User: The target is an archaeal GTP-binding protein, with this sequence: MEKVNGKAVKPLTVPIRYVKPGGMRIYVPKILVTGPYHAGKTTVVHALSTRAVSVQRRGTTTALDFGHLDYKGFHADLFGTIGQERFDPILEQLGGETLGVILVVDSTDPSSFPRAIEMLHKAKVYGLPIVVFANKQDLPGAIPPEKVRELMNLPEDVPVVGTVATKKINIREGVEELLKLIFKGVGGKG

The starting design is a 66-residue minibinder: QLSPLEFLQNLLHTYFRFGPEAALEFFDKYKKDLDDEELDFNKQLLKDIFGDDEDIKEKLKEVLNN

Predicted complex (target, then binder):
Amino acid sequence: MEKVNGKAVKPLTVPIRYVKPGGMRIYVPKILVTGPYHAGKTTVVHALSTRAVSVQRRGTTTALDFGHLDYKGFHADLFGTIGQERFDPILEQLGGETLGVILVVDSTDPSSFPRAIEMLHKAKVYGLPIVVFANKQDLPGAIPPEKVRELMNLPEDVPVVGTVATKKINIREGVEELLKLIFKGVGGKG
Amino acid sequence: QLSPLEFLQNLLHTYFRFGPEAALEFFDKYKKDLDDEELDFNKQLLKDIFGDDEDIKEKLKEVLNN
């Protein structure tokens, strides 16, 4: 028995954040999931989401993961990049509604860390809170999270969480670290 | 009128928050804002997401065929 027929049951009033003609804008929190090629971004989106969809548009080279996080009453849409390397176009399209970034790295492949550092810098320029998922901790050769921090020269205000997205290990803990930054850093200038 | 990306975002958000029937109702109401290429893309997406869902199979067929 939910919000029932008499109110917002008609999805037309609910969908809503982009029903632009009336100027009705509904804020929908967004979290960007990004990282170097092969880091596990799609797996992270799906593992964090109650529902998730991977989309590739015909005639374009852009592929995206869409998911929805429902964590202890906090709701946000997750957007992940697939097969494309352009972090900037996604931020340009979603920028004003993006609350934070999950930067996923392959802990077994430090050769990808320079690219991850570029992405971190871009997110910092946009003033976005960032958490790093040092992913694939279950694989041989995985660099421990504290060493990932050293190798990437991560600022102290960027948490690093060791994750195994395929097994949902520590991904919720990683989200909690990001939420702490989002809600603590309120008023922080970006 | 929603852009193609805005349509997709709203469709999927509706699905994520309110379930497959709500998403089909959103599609049915706003699909007239799509040109033929975007309409075909979204129809195929709905088949991919919901094609094997026996609970909404009839509504899916109805929405895709009108």
């Amino acid at each position: 028995m939910e919000k029932v027929n008499g109110k917002a049951v008609k999805p037309l009033t609910v969908p809503i954040r982009y029903v632009k003609p009336g100027g009705m804008r509904i804020y929908v929190p967004k979290i960007l999931v990004t990282g170097p090629y092969h880091a596990g971004k799609t797996t992270v989106v799906h593992a964090l989401s109650t529902r998730a969809v991977s989309v590739q548009r015909r005639g374009t080279t852009t592929a995206l993961d869409f998911g929805h996080l429902d964590y202890k009453g906090f709701h946000a849409d997750l957007f992940g990049t697939i097969g494309q390397e352009r972090f900037d176009p996604i931020l340009e399209q979603l920028g004003g509604e993006t609350l934070g970034v999950i930067l996923v790295v392959d802990s077994t492949d430090p050769s990808s860390f320079p690219r991850a550092i570029e992405m971190l810098h871009k997110a910092k320029v946009y003033g976005l809170p960032i958490v790093v998922f040092a992913n694939k901790q279950d694989l041989p050769g995985a660099i421990p999270p504290e060493k990932v921090r050293e190798l990437m020269n991560l600022p102290e205000d960027v948490p690093v969480v060791g994750t195994v997205a395929t097994k949902k290990i520590n991904i919720r803990e990683g989200v909690e670290e990001l939420l702490k930054l989002i809600f603590k850093g309120v008023g922080g200038k970006g | 009128q929603l852009s193609p990306l805005e349509f997709l975002q709203n469709l999927l958000h509706t699905y994520f928050r309110f379930g497959p029937e709500a998403a089909l109702e959103f599609f049915d109401k706003y699909k007239k804002d799509l040109d033929d290429e975007e309409l075909d893309f979204n129809k195929q997406l709905l088949k991919d997401i919901f094609g094997d869902d026996e609970d909404i199979k009839e509504k899916l067929k109805e929405v895709l065929n009108n």

Where does it sit?

Reply: It lies across a stretch of target β-sheet. The binder's first helix sets Leu8, Leu12 and Phe16 against target Phe66, while its His13 hydrogen-bonds to target Asp77. Its third helix covers target Val53 and Val55 and forms a salt bridge with Arg57. All structures and outcomes here are predictions, with no affinity measurements behind them. Each variant is compared with the parent, the best design up to that point.

User: What happens with p.Leu2Tyr, p.Pro4Trp, p.Glu6Ile and p.Gly19Glu in the binder?

Reply: Together they are predicted to impair binding. Binder Leu2 and Gly19 only graze target Val19 and Arg51, respectively, and the other positions have no lasting contact. The variant cannot be placed reliably, and those faint contacts do not explain why.

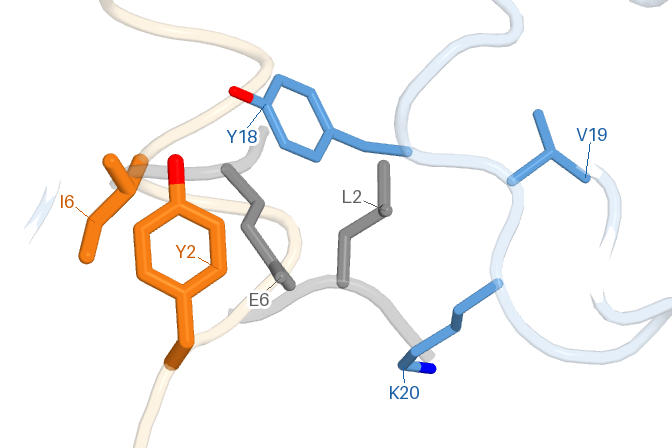
p.Leu2Tyr and p.Glu6Ile on the parent's pose near target Tyr18, Val19 and Lys20, with old side chains gray, new ones orange and target residues blue. Each close-up shows one of several predicted models, with close polar atoms joined by dashes; only those that persist from model to model count as bonds in the text.

User: And p.Leu2Ile with p.Ile49Tyr?

Reply: This pair is predicted to be harmless but no help, so the parent stays. Binder Ile2 has no stable contact. Tyr49 rests on target Val53, as isoleucine did, and adds a hydrogen bond to the Ser54 backbone. As the binder shifts, its Glu37 pairs with target Arg57 but its Leu8 leaves Phe66, so gains and losses may cancel.

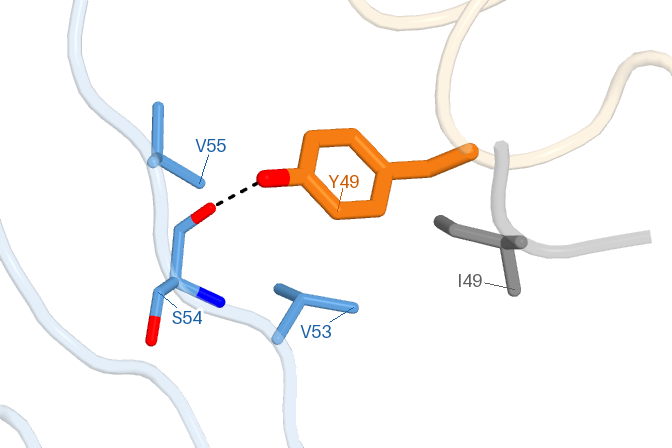
p.Ile49Tyr beside target Val53, Ser54 and Val55.

User: How about p.Leu5Lys and p.Leu8Phe?

Reply: They are expected to hurt, and no dependable pose emerges. In the parent, Leu5 lies against target Gln93 and Leu8 against Phe66. Lysine brings charge to a packing position and phenylalanine adds bulk, either of which could upset the first helix's fit.

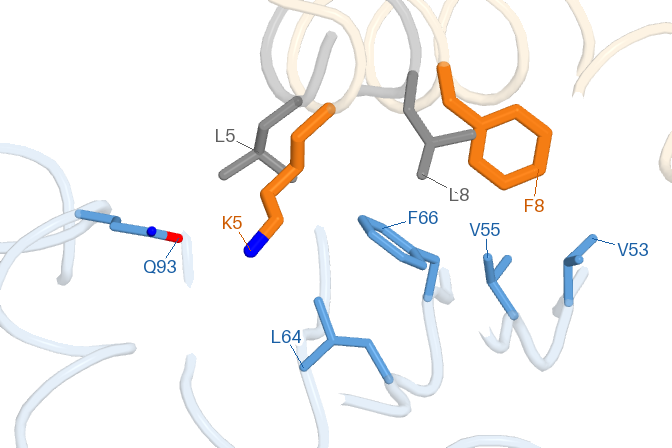
p.Leu5Lys and p.Leu8Phe on the parent's pose, with target Phe66 and Gln93.

User: What do p.Asn10Thr and p.Leu45Phe do?

Reply: The pair is expected to reduce affinity, leaving the binder's position uncertain. Its Asn10 merely brushes the target loop around Arg17, whereas Leu45 sits on target Val55. A rigid ring may fit there poorly, though threonine, less suited to helices, could also contribute.

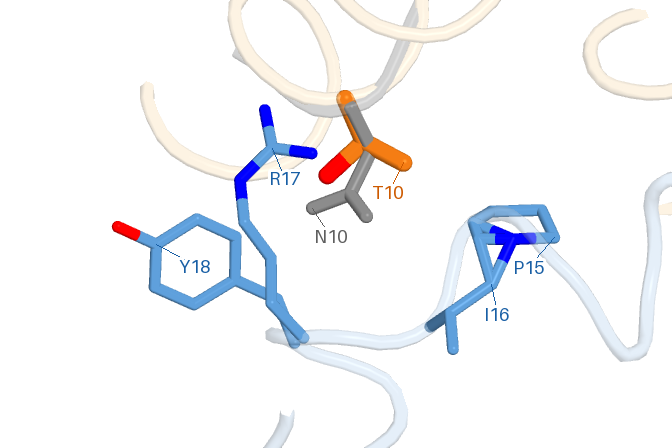
p.Asn10Thr on the parent's pose, near target Ile16, Arg17 and Tyr18.

User: Consider p.Glu6Val with p.Phe41Met.

Reply: The prediction is that they impair binding, with no reliable pose. Binder Glu6 has no regular partner, but Phe41 covers target Val55 and Arg57. Flexible methionine may be a poor substitute for that flat ring, although its effect cannot be separated from valine's.

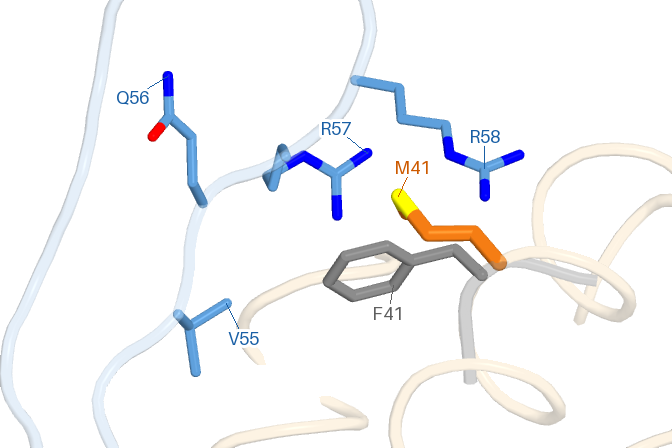
p.Phe41Met on the parent's pose, near target Val55 and Arg57.

User: What about p.Leu2Tyr, p.Pro20Arg, p.Tyr30Met and p.Phe41Pro?

Reply: This set is predicted to be harmful, and its placement is unresolved. Binder Leu2 and Tyr30 only skim target Val19, and Pro20 has no steady contact. Proline at 41 is a plausible cause, since it removes the ring from target Val55 and Arg57 and tends to break helices.

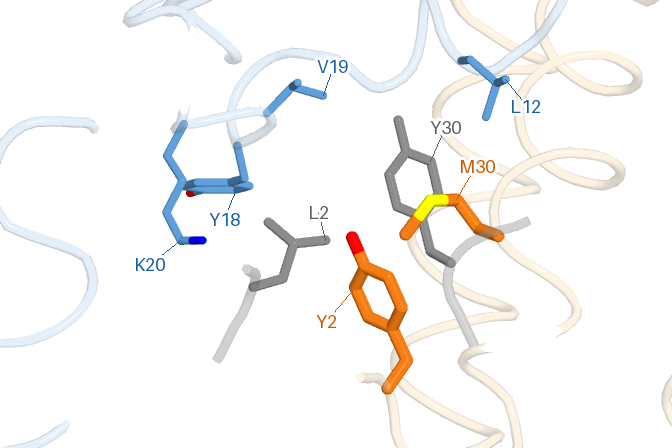
p.Leu2Tyr and p.Tyr30Met on the parent's pose, near target Tyr18, Val19 and Lys20.

User: And p.Thr14Phe with p.Phe16Val?

Reply: These are expected to enhance affinity, and the variant becomes the parent. Binder Phe14 reaches target Ile26, which threonine did not. Val16 gives up target Ala52 and Val53 but keeps Phe66, Gly67, His68 and Arg51, including the backbone hydrogen bond to Arg51. The smaller side chain may let the helix settle differently: binder His13 now meets Ile26 too, while Leu8 leaves target Phe66 and Phe41 leaves Val55.

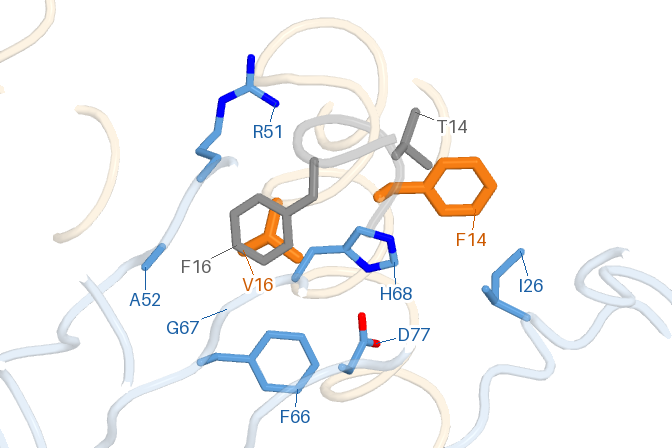
p.Thr14Phe and p.Phe16Val among target Ile26, Arg51, Phe66 and His68.

User: What follows from p.Glu6Trp, p.Asn10Ile and p.Phe18Glu?

Reply: They are expected to hurt badly, and no credible pose remains. In this parent, Glu6 forms a salt bridge with target Arg25, Asn10 touches target Ile26, and Phe18 lies on target Tyr18. Losing a charge pair and an aromatic contact together may be too much.

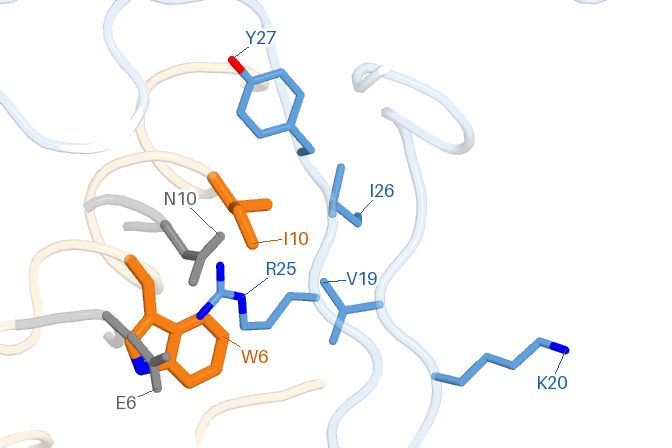
p.Glu6Trp and p.Asn10Ile near target Arg25 and Ile26.

User: How do p.Leu2Glu, p.Arg17Ser, p.Phe18Pro and p.Ile49Val fare?

Reply: Reduced affinity is expected, with no trustworthy placement. Binder Leu2 hardly reaches the target, but Arg17 lies along target His68 and His75, Phe18 on Tyr18, and Ile49 on Val53. Shortening those side chains probably sacrifices packing, and proline may distort the first helix.

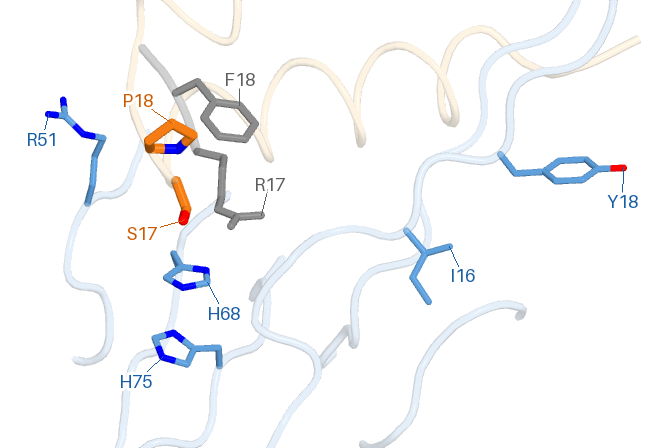
p.Arg17Ser and p.Phe18Pro near target Tyr18, His68 and His75.

User: What about p.Asn10Asp and p.Ile49Phe?

Reply: This combination is predicted to improve binding and is carried forward. Binder position 10 trades its contact with target Ile26 for a salt bridge to Arg25, a natural partner for aspartate. Phe49 keeps the hydrophobic contact with target Val53. In the shifted pose, binder Glu6 also packs against Arg25, while His13 leaves Ile26. Either replacement could be responsible.

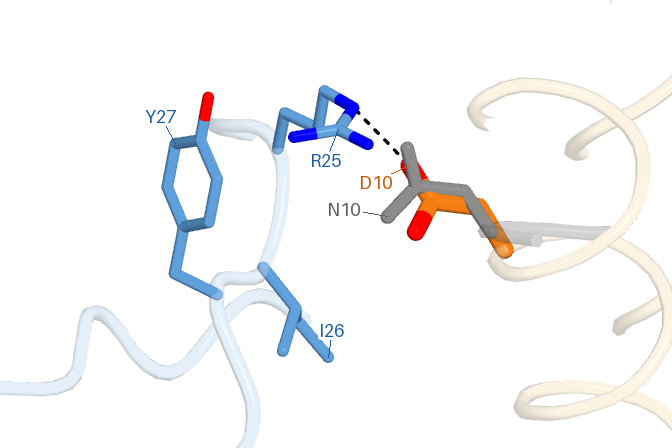
p.Asn10Asp beside target Arg25 and Ile26.

User: And p.Tyr30Trp, p.Glu37Met, p.Glu38Gln and p.Leu45Thr?

Reply: These are predicted to be very harmful, and the pose becomes indeterminate. Binder Tyr30 only grazes target Gly23, but Glu37 and Glu38 both form salt bridges with target Arg57, and Leu45 covers Val55. Neutralizing the acids while making position 45 smaller and polar likely undoes the third helix's hold.

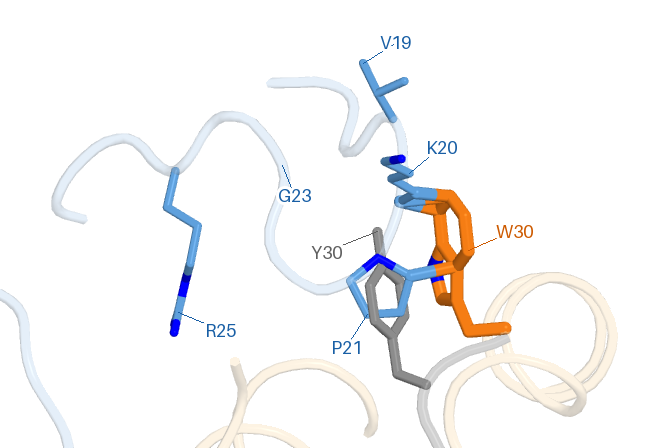
p.Tyr30Trp near target Val19, Lys20 and Gly23.

User: What do p.Phe14Ala and p.Phe18Tyr change?

Reply: They are expected to help, making this the new parent. Binder Ala14 loses the contact with target Ile26, while position 18 goes from brushing target Arg51 to resting on Pro15 as the pose moves. Aromatic rings pack well against proline, which may outweigh the loss. The ring at 14 appears dispensable here.

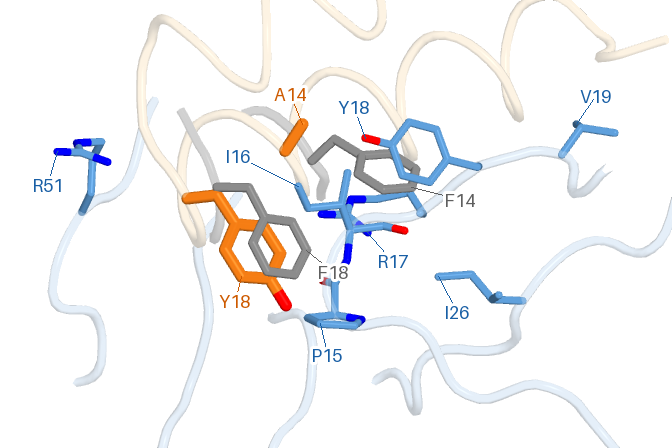
p.Phe14Ala and p.Phe18Tyr with target Pro15, Ile26 and Arg51.

User: Consider p.Arg17Gln with p.Phe41Tyr.

Reply: They are predicted to impair binding severely. Binder Gln17 keeps target His68 but loses arginine's packing and hydrogen bond with His75. Tyr41 hydrogen-bonds to the target Gln56 backbone instead of lying on Arg57, and binder Glu37 loses its salt bridge there. Binder Gln9 moves from target Phe79 to Leu94, and Val16 regains its backbone bond to Arg51. The new hydrogen bonds apparently cannot offset the losses.

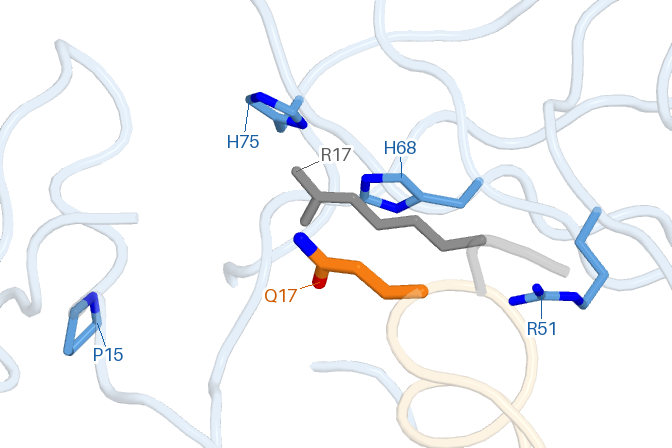
p.Arg17Gln near target His68 and His75.

User: How about p.Gln9Ile and p.Val16Phe?

Reply: A sharp reduction in affinity is expected, without a reliable pose. In the parent, Gln9 touches target Phe79, and Val16 nestles against Arg51, Phe66, Gly67 and His68. The starting design accommodates Phe16, but the shifted binder may lack room for it. Branched isoleucine at 9 could equally be at fault.

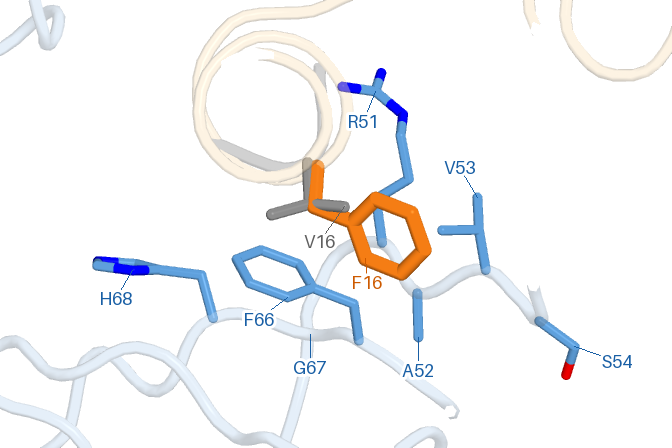
p.Val16Phe on the parent's pose, among target Arg51, Phe66, Gly67 and His68.

User: What happens with p.Gln9Met, p.Ala14Phe, p.Phe41Trp and p.Lys61Glu?

Reply: The set is predicted to be helpful, and the parent takes it on. Where glutamine touched only target Phe79, binder Met9 also reaches Lys30, Phe66 and Leu94, a largely hydrophobic patch suited to a flexible, nonpolar chain. With the pose adjusted, Trp41 spans target Val55 and Arg57, whereas phenylalanine met only Arg57. Binder Phe14 recovers Ile26, and position 61 stays off the interface. Broader packing probably explains the gain, though no replacement is isolated.

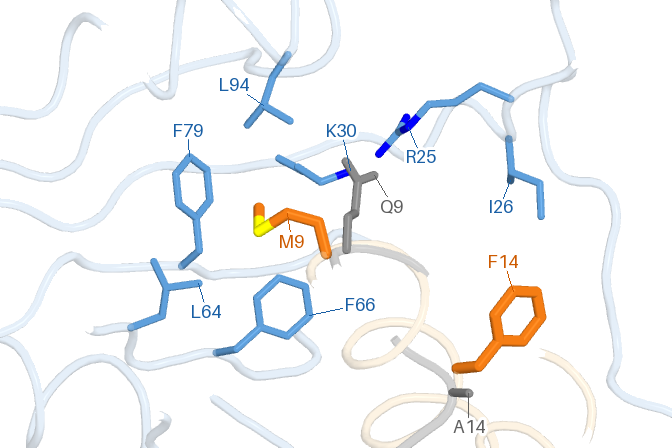
p.Gln9Met and p.Ala14Phe with target Ile26, Lys30, Phe66, Phe79 and Leu94.

User: And p.Glu6Tyr, p.Pro20Ala and p.Lys43Ala?

Reply: Improved binding is predicted, so these are kept too. Binder position 6 abandons its salt bridge with target Arg25; as tyrosine, it lies against target Arg17 and hydrogen-bonds to the Gln93 backbone. The binder shifts, its Asp10 also loses Arg25, and Asp10 and Phe26 meet target Tyr18. Tyrosine's ring and hydroxyl may both matter. Positions 20 and 43 make no steady contact before or after, but alanines could favor their helices.

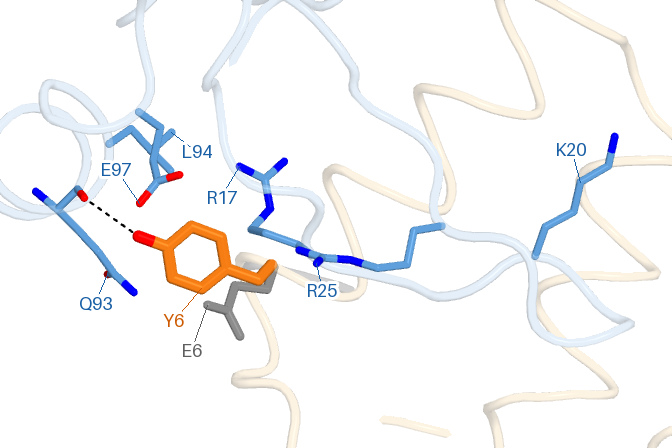
p.Glu6Tyr with target Arg17, Arg25 and Gln93.

User: What about p.Ile56Ala and p.Leu64Ile?

Reply: They are expected to hurt. Both lie in the binder's fourth helix, with no steady target contact in either form, so the effect is presumably indirect, perhaps through the binder's core. The pose shifts: binder Asp10 and Phe26 leave target Tyr18, and His13 leaves Phe66. New contacts from binder Val16, Arg17 and Lys29 to target Val53, His75 and Gly23, respectively, seem not to compensate.

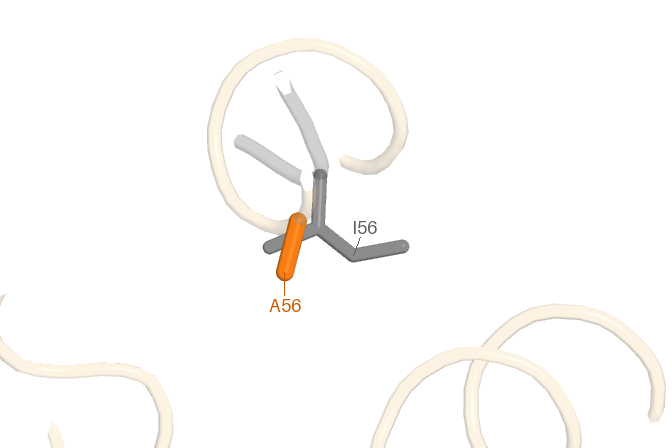
p.Ile56Ala, with no target residue close enough to draw.

User: And p.Trp41Phe with p.Lys47Met?

Reply: This pair is expected to reduce affinity greatly. Binder Phe41 keeps target Arg57 but loses Val55, while position 47 has no lasting contact either way. Binder Leu5 also slips off target Ile90, although Val16 gains a backbone bond to Arg51. Tryptophan's larger ring seems valuable, but methionine's effect is not separated out.

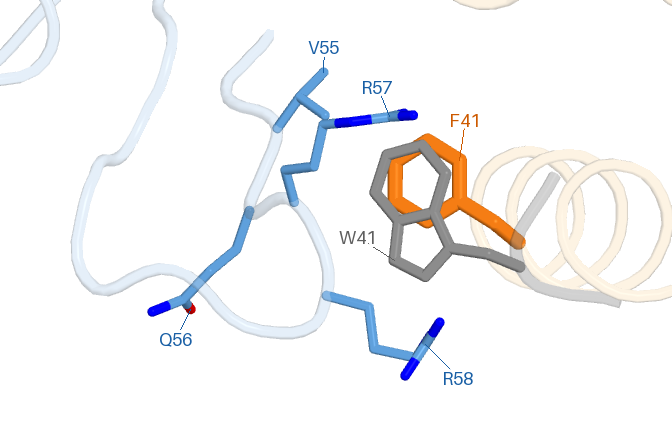
p.Trp41Phe beside target Val55 and Arg57.

User: Which design comes out best, and what does this target want?

Reply: The variant that adds p.Glu6Tyr, p.Pro20Ala and p.Lys43Ala is best, and is predicted to bind far better than the start: QLSPLYFLMDLLHFYVRYGAEAALEFFDKYKKDLDDEELDWNAQLLKDFFGDDEDIKEKLEEVLNN

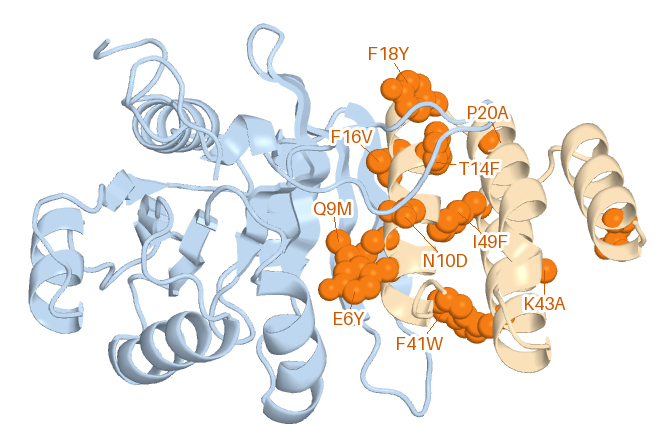
The final complex, with the target pale blue, the binder pale orange and side chains that differ from the start as orange spheres.

On the binder's first helix, the predictions favor nonpolar side chains: Leu5 against target Ile90 and Leu94, Met9 against Phe79 and Leu94, Leu12 against Val55 and Phe66, and a compact Val16 over Gly67. Residues that can both pack and hydrogen-bond complete this face: binder Tyr6 reaches the target Gln93 backbone, His13 meets Asp77, Tyr15 meets Arg51, and long Arg17 lies along His68 and His75.

On the third helix, they favor acids at 37 and 38 for target Arg57, a broad Trp41 across Arg57 and Val55, Leu45 on Val55, and hydrophobic Phe49 on Val53. Salt bridges to target Arg25 appear replaceable.

They disfavor neutralizing those acids, shortening binder Arg17, shrinking Trp41, putting charge at position 5 or proline within the contacting helices, and trimming the fourth helix's hydrophobic side chains. Since every variant combines replacements, each single-position preference remains an inference.